Designing a minibinder against the capsid maturation protease

Target, capsid maturation protease: MDGIIISSKREAQRKTKMAKRITKELKVLNKENVITILTMFGYNEESAIAKVEAGYDVAVRSMPEATSKGIADFLATCY

Starting binder: DDSDYEFEPVGEVRLPDGDIWDIGIAIFVRSDNPRAAVIIFKNGKIKVLERNVSVDEAKSIAKRLA

Here is the predicted structure of the unmutated complex.
Amino acid sequence: MDGIIISSKREAQRKTKMAKRITKELKVLNKENVITILTMFGYNEESAIAKVEAGYDVAVRSMPEATSKGIADFLATCY
Amino acid sequence: DDSDYEFEPVGEVRLPDGDIWDIGIAIFVRSDNPRAAVIIFKNGKIKVLERNVSVDEAKSIAKRLA
Repeated sequence: MDGIIISSKREAQRKTKMAKRITKELKVLNKENVITILTMFGYNEESAIAKVEAGYDVAVRSMPEATSKGIADFLATCY
Repeated sequence: DDSDYEFEPVGEVRLPDGDIWDIGIAIFVRSDNPRAAVIIFKNGKIKVLERNVSVDEAKSIAKRLA
């Protein structure tokens, strides 16, 4: 029983560590990350690229402190 | 906002080139009908394998690929 409990704790720690890395990487502000986040929202890649090309520069100027996630939210809403 | 989606790891997948990536699902939680994507991840590189599926579908797909 102790081995099962230890295995569950290690799995929880691994899950948390991986989720933290993915969140950190996707917060880096660049067009590639914004496109990726938009495809996770459900847009096909062509549509995600079109939104980024149309509005990324405007969004970044409007929100200079934003992460790629924040820019993706803006583009999904406004473009 | 960090609450837009959550990542749930499932396992690992070997690509045809021999590389091994983490595989899991991203759950989009902004609606009362959550949607999900199946993603693979390695060293800052993320690829979406399936998008706009149910959470249960995403889990099934990721488990089959893992």

Every structure and every change in binding described here was predicted, not measured.

1. The first design changed the binder's aspartate 2 to tyrosine, tyrosine 5 to phenylalanine and phenylalanine 41 to aspartate. It underperformed the starting binder in silico, so that binder remained the parent, the best design so far. Originally, Asp2 formed a salt bridge with target Lys27, Tyr5 lay against target Leu26 and Lys69, and binder Phe41 against target Arg21, Ile22 and Glu25. The variant could not be placed reliably, and no single substitution could be blamed.

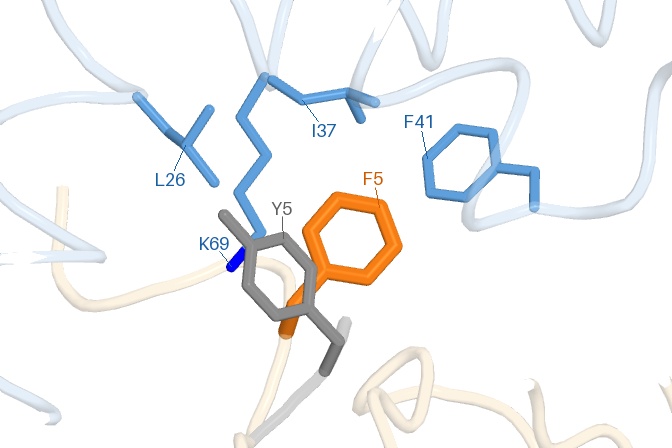
Tyrosine 5 (old side chain, gray) to phenylalanine (new, orange), overlaid on the earlier pose, with target Leu26, Ile37, Phe41 and Lys69 in blue. The close-ups each come from a single predicted structure, whose polar contacts are dashed; only those that persist from model to model count as bonds in the text.

2. Changing tyrosine 5 to methionine gave a design that far outperformed the parent in silico and replaced it. Where the tyrosine had met target Leu26 and Lys69, the methionine reached from its loop to target Ile37 and Met40 while keeping Lys69. Hydrogen bonds also appeared from binder Asp4 to target Thr67 and from the binder's Val29 backbone to target Lys69. A flexible nonpolar chain probably fitted between these helical residues better than a rigid ring.

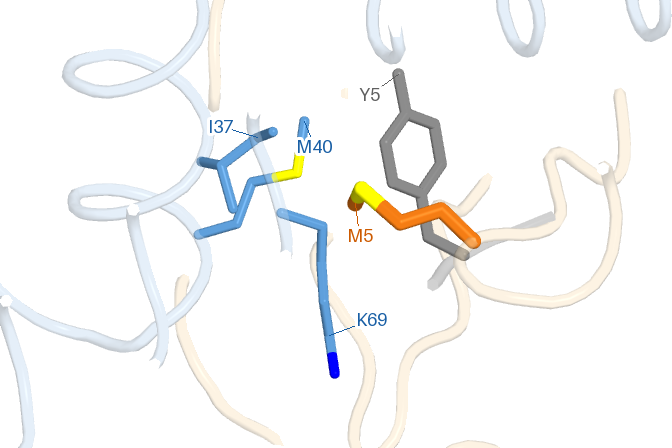
Tyrosine 5 to methionine beside target Ile37, Met40 and Lys69, with the old binder overlaid on the new pose.

3. With aspartate 2 changed to leucine, the design underperformed in silico and was dropped. The aspartate had only grazed target Thr23 and Lys27. The leucine settled against target Thr67 instead, and binder Asp4 lost its hydrogen bond to that residue, suggesting that the new contact displaced a more useful polar one.

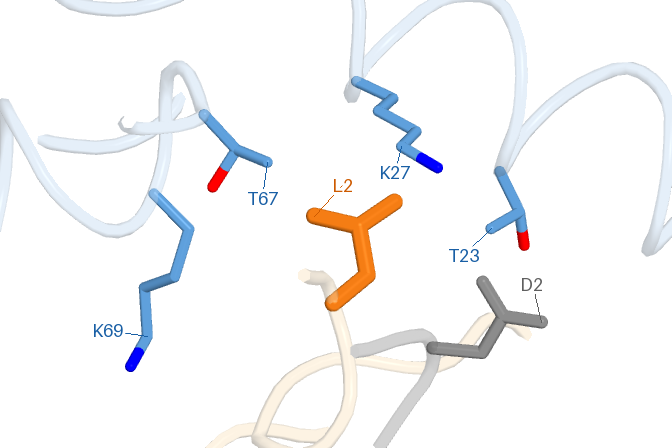
Aspartate 2 to leucine with target Thr23, Lys27, Thr67 and Lys69, the old binder overlaid on the new pose.

4. The substitution of valine 29 to glutamate left the design level with the parent in silico and was not kept. Both residues, in the binder's second strand, hydrogen-bonded to target Lys69 through the backbone, which may explain why the side chain mattered little.

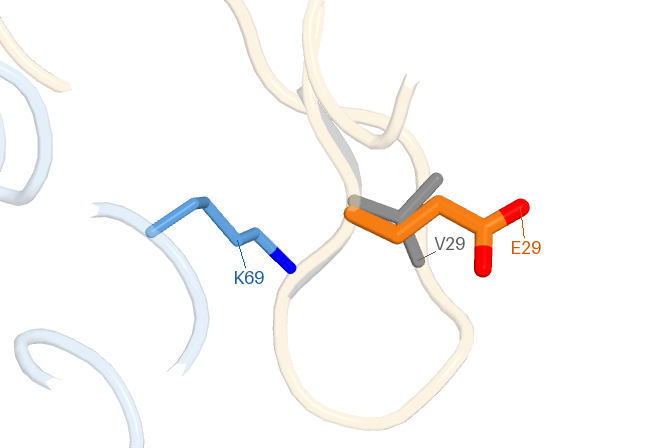
Valine 29 to glutamate beside target Lys69.

5. Changing valine 10 to leucine made no real difference in silico, and the parent stayed. The valine, in the first strand, only brushed target Lys15, and the larger leucine found no lasting contact with the target.

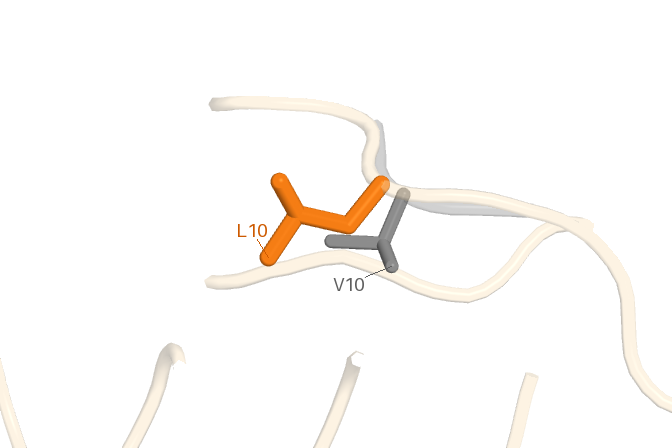
Valine 10 to leucine, with no target residue near enough to draw.

6. The design that changed asparagine 52 to proline underperformed by a wide margin in silico and was discarded. In the fourth strand, Asn52 had made a backbone-to-backbone hydrogen bond with target Met40 and another bond to the backbone of target Phe41. Proline touched target Phe41 and Gly42 but made neither bond, and neighboring binder Arg51 lost its packing. Proline has no backbone NH or polar side chain to donate a hydrogen bond, a likely reason for the loss.

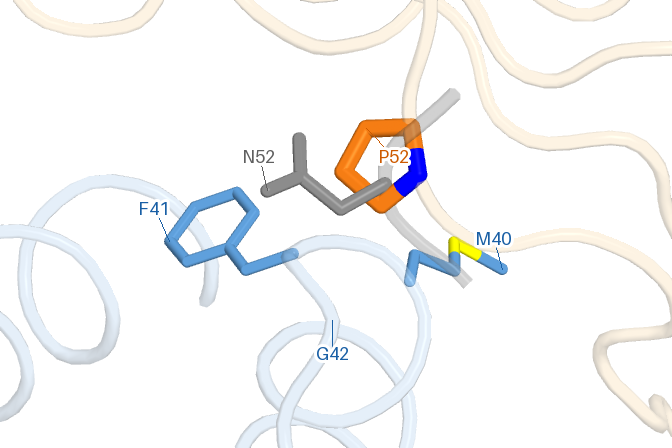
Asparagine 52 to proline beside target Met40, Phe41 and Gly42.

7. Two substitutions came together, aspartate 32 to asparagine and phenylalanine 41 to leucine. The design outperformed the parent in silico, and both were carried forward. Position 32 had no stable target contact in either form. Binder Leu41 kept the ring's contact with target Ile22 but not with Met18, while binder Phe7 gained a backbone hydrogen bond to target Thr23 and binder Ile39 reached target Met40. The smaller side chain may have let the strands settle, although removing the charge at 32 could also have contributed.

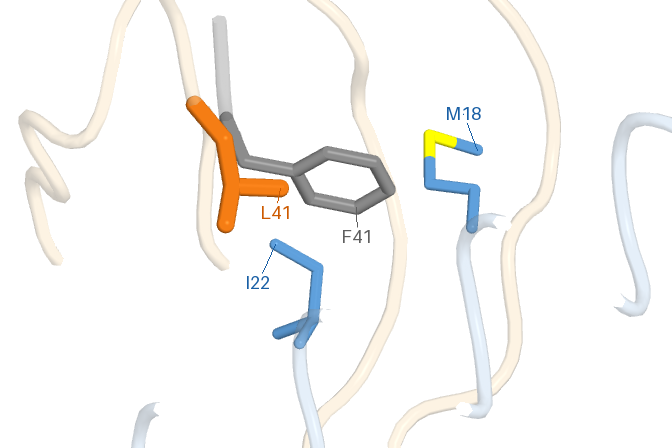
Phenylalanine 41 to leucine beside target Met18 and Ile22.

8. When aspartate 2 was changed to asparagine, the design roughly matched the parent in silico and was not adopted. Each residue made only glancing contact with target Lys27. In this parent the charge seemed dispensable, provided the replacement was similarly small and polar.

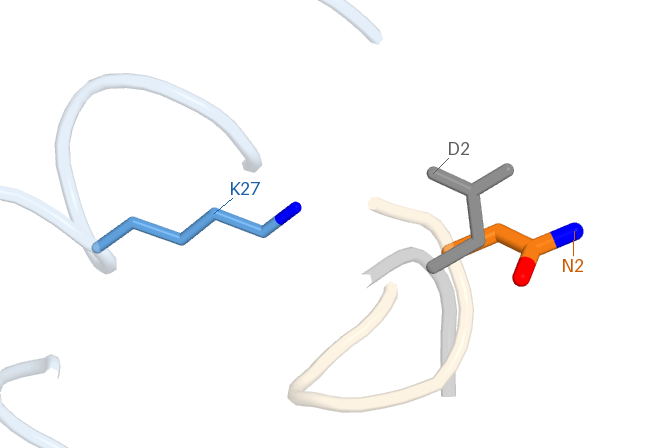
Aspartate 2 to asparagine beside target Lys27.

9. Pairing methionine 5 to alanine with isoleucine 46 to leucine produced a design that greatly underperformed in silico, and neither was kept. Met5 had rested on target Ile37, Met40 and Lys69, and Ile46 on target Leu26 and Thr36. No dependable model of the new complex emerged. Alanine was plausibly too short to fill the methionine's place, but the altered branching at 46 was never tested alone.

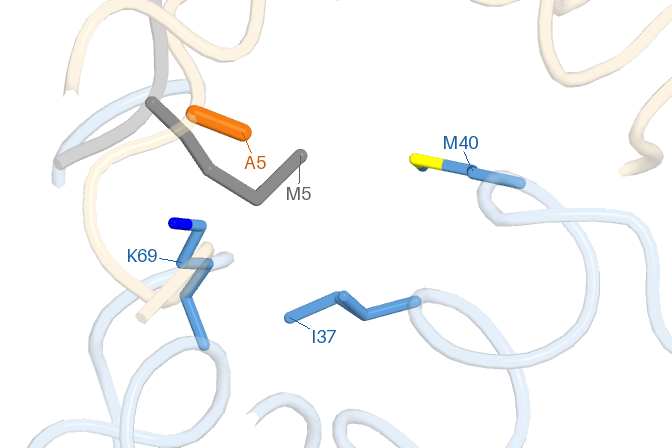
Methionine 5 to alanine, overlaid on the earlier pose, with target Ile37, Met40 and Lys69.

10. The next design changed aspartate 1 to serine, proline 9 to valine and isoleucine 40 to leucine. It outperformed the parent in silico and took its place. Ser1 gave up a backbone hydrogen bond to target Lys27, Val9 covered target Lys15, Met18 and Ala19 as proline had, and binder position 40 still had no lasting contact. Elsewhere, binder Phe7 traded its backbone hydrogen bond for packing against target Thr23 and Leu26, and binder Asp22 formed a salt bridge with target Arg14, though binder Met5 and Ile39 left target Met40. Valine suits a strand better than proline and may have helped, but its effect was not isolated.

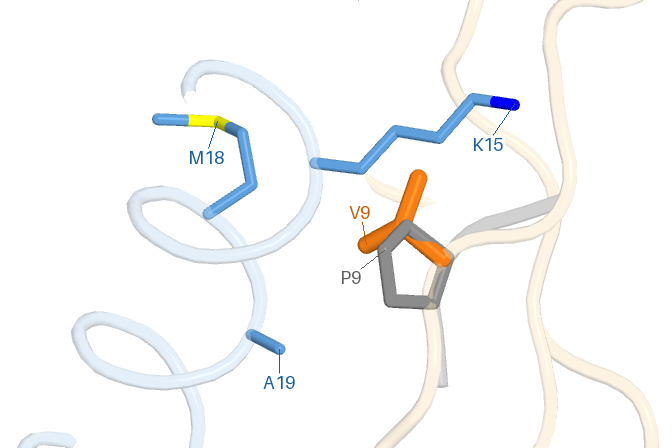
Proline 9 to valine beside target Lys15, Met18 and Ala19.

11. Together, glycine 11 to lysine, aspartate 22 to asparagine and leucine 41 to isoleucine performed about as well as the parent in silico, so the parent was retained. Lys11 lost the glycine's faint contact with target Lys15. Asn22 replaced the salt bridge to target Arg14 with a hydrogen bond, Ile41 held on to target Ile22, and both picked up target Met18. The added packing may have offset the lost charge pair.

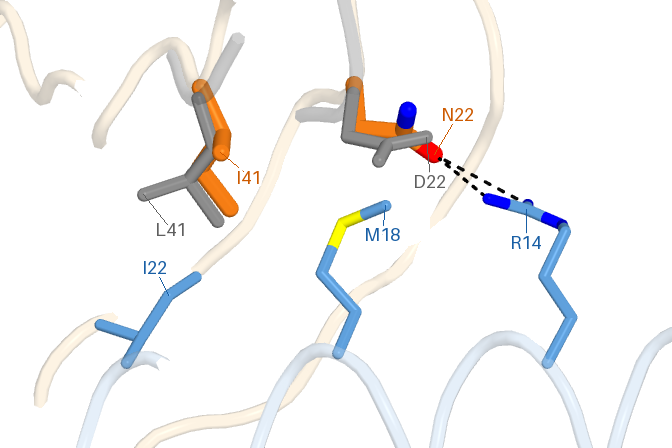
Aspartate 22 to asparagine and leucine 41 to isoleucine beside target Arg14, Met18 and Ile22.

12. A design combining aspartate 2 to glutamine with alanine 37 to phenylalanine underperformed heavily in silico and was set aside. In this parent, Asp2 held target Lys27 by a salt bridge and a backbone hydrogen bond, whereas Gln2 lay against target Phe41. Binder Phe37 still met target Met40, but the binder had shifted, separating its Met5 from target Ile37. The bulky ring may have forced the move, though the glutamine's share was unknown.

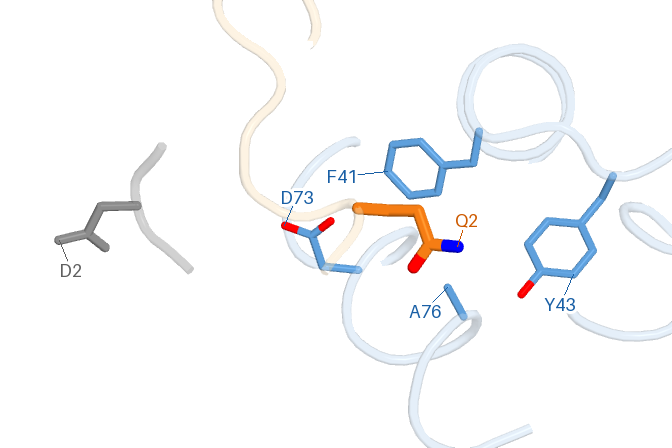
Aspartate 2 to glutamine with target Phe41, Tyr43, Asp73 and Ala76, the old binder overlaid on the new pose.

13. Phenylalanine 7 to glutamate, valine 9 to glutamate and phenylalanine 28 to valine were tried at once. In silico the design far underperformed the parent, which stayed. Phe7 and Val9 had covered a target helix from Lys15 to Leu26. In a shifted pose, Glu7 hydrogen-bonded to target Ile22 and Thr23 and Glu9 paired with target Arg21, while Val28 still touched target Met40 and Phe41. The new polar bonds apparently did not make up for the lost nonpolar surface.

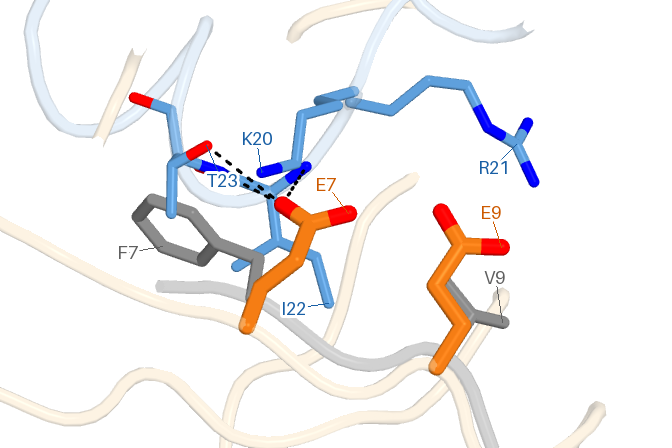
Phenylalanine 7 and valine 9 to glutamate with target Lys20, Arg21, Ile22 and Thr23, the old binder overlaid on the new pose.

14. On its own, alanine 37 to isoleucine underperformed severely in silico and was rejected. This third-strand residue kept target Met40 and added target Thr36, but the binder moved: its Met5 left target Ile37 and Lys69, and its Phe7 left target Leu26. As with phenylalanine here, the result suggested room for only a small side chain.

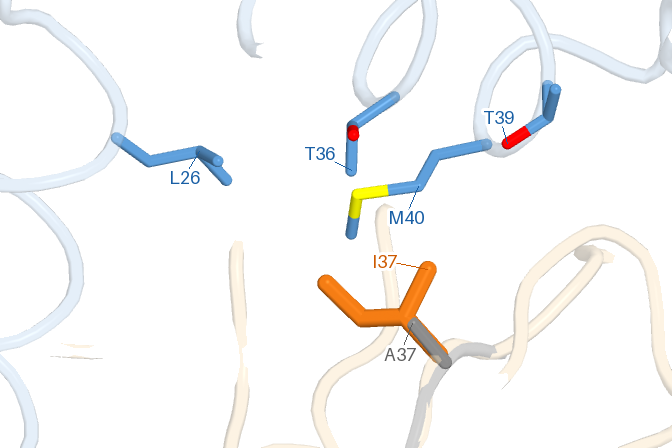
Alanine 37 to isoleucine with target Leu26, Thr36, Thr39 and Met40, the old binder overlaid on the new pose.

15. Changing valine 9 to lysine caused the design to underperform greatly in silico, so valine stayed. The lysine held none of the valine's contacts with target Lys15, Met18 and Ala19, and binder Phe7 lost target Thr23 and Leu26. A charged group probably suited this largely nonpolar patch poorly, consistent with the design containing glutamate here.

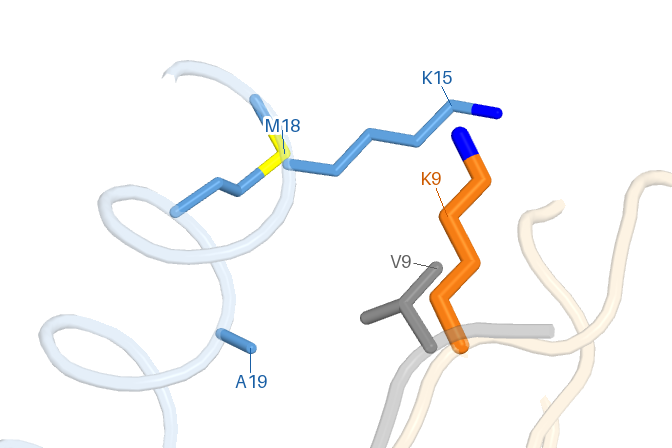
Valine 9 to lysine beside target Lys15, Met18 and Ala19.

16. The design with arginine 51 changed to tyrosine underperformed in silico and was not kept. Arg51 had lain against target Thr39 and Gly42 and hydrogen-bonded to the Thr39 backbone. Tyrosine touched target Met40 and Gly42 without that bond, perhaps because its rigid ring could not bring a donor to the same spot.

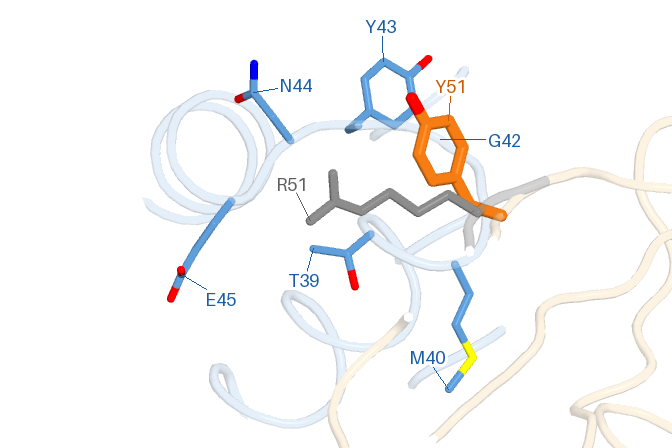
Arginine 51 to tyrosine beside target Thr39, Met40 and Gly42 through Glu45.

17. Serine 1 to aspartate was combined with phenylalanine 7 to glutamate, and the design fell far below the parent in silico, which was retained. Position 1 only skimmed target Lys27 either way. Glu7 kept target Ala19 and hydrogen-bonded to target Thr23, but lost the ring's contacts with target Ile22 and Leu26 as the pose changed. Since earlier parents had carried Asp1, losing the ring was the likelier cause, though it was not isolated.

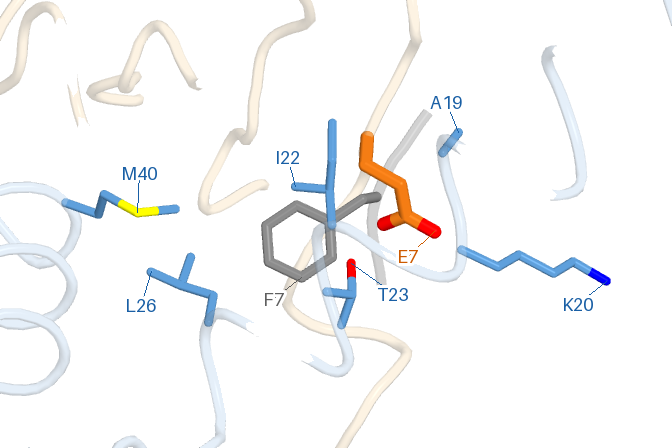
Phenylalanine 7 to glutamate beside target Ala19, Lys20, Ile22, Thr23, Leu26 and Met40.

18. With phenylalanine 28 changed to glutamate, the design underperformed sharply in silico and was discarded. Glu28 still touched target Met40 and Phe41, but binder Val29 lost its backbone bond to target Lys69, and binder Arg30 left target Phe41. Burying a carboxylate against nonpolar side chains was probably costly, since it sheds water without gaining a polar partner.

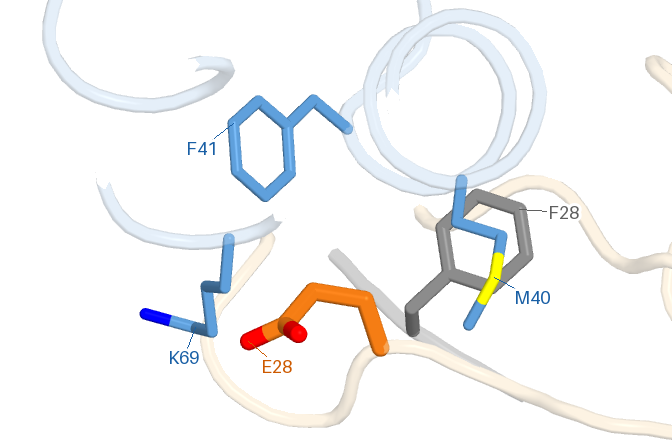
Phenylalanine 28 to glutamate with target Met40, Phe41 and Lys69, the old binder overlaid on the new pose.

Design 10 was the best overall and far outperformed the starting binder in silico, with a confidently predicted interface. It carried aspartate 1 to serine, tyrosine 5 to methionine, proline 9 to valine, aspartate 32 to asparagine, isoleucine 40 to leucine and phenylalanine 41 to leucine.

Final binder: SDSDMEFEVVGEVRLPDGDIWDIGIAIFVRSNNPRAAVILLKNGKIKVLERNVSVDEAKSIAKRLA

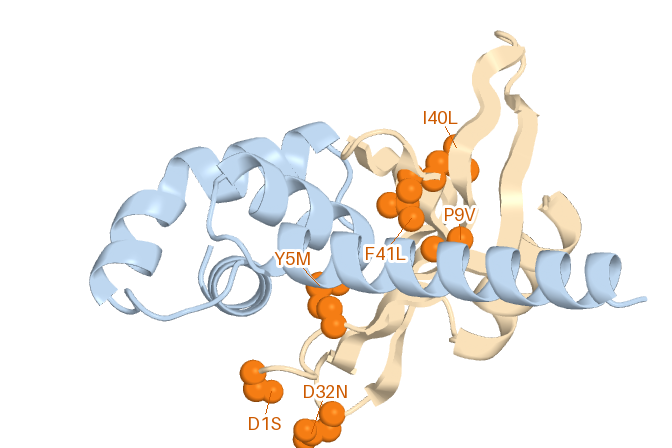
The final complex, with the target pale blue, the binder pale orange and side chains that differ from the start as orange spheres.

Against this target, the predictions favored nonpolar cover of two helical surfaces. Binder Phe7 and Val9, supported by Leu41 and Ile46, covered the target helix bearing Met18, Ala19, Ile22 and Leu26. Around target Ile37, Met40 and Phe41, the preferred binder residues were a flexible methionine at 5, an aromatic ring at 28 and a small alanine at 37.

The favored polar contacts bordered this core. Binder Arg51 and Asn52 supplied hydrogen bonds to the target backbone from Thr39 to Phe41. Salt bridges joined binder Asp2 to target Lys27, binder Glu12 and Asp22 to target Arg14, and binder Arg30 to target Asp73, although none was shown to be essential.

The predictions argued against charge at binder positions 7, 9 and 28, bulk at 37, leucine at 2, tyrosine at 51 and proline at 52. Positions 10 and 29, which bonded through their backbones in the final model, tolerated the substitutions tried. An added contact did not improve predicted binding when it came with the core pushed out of place.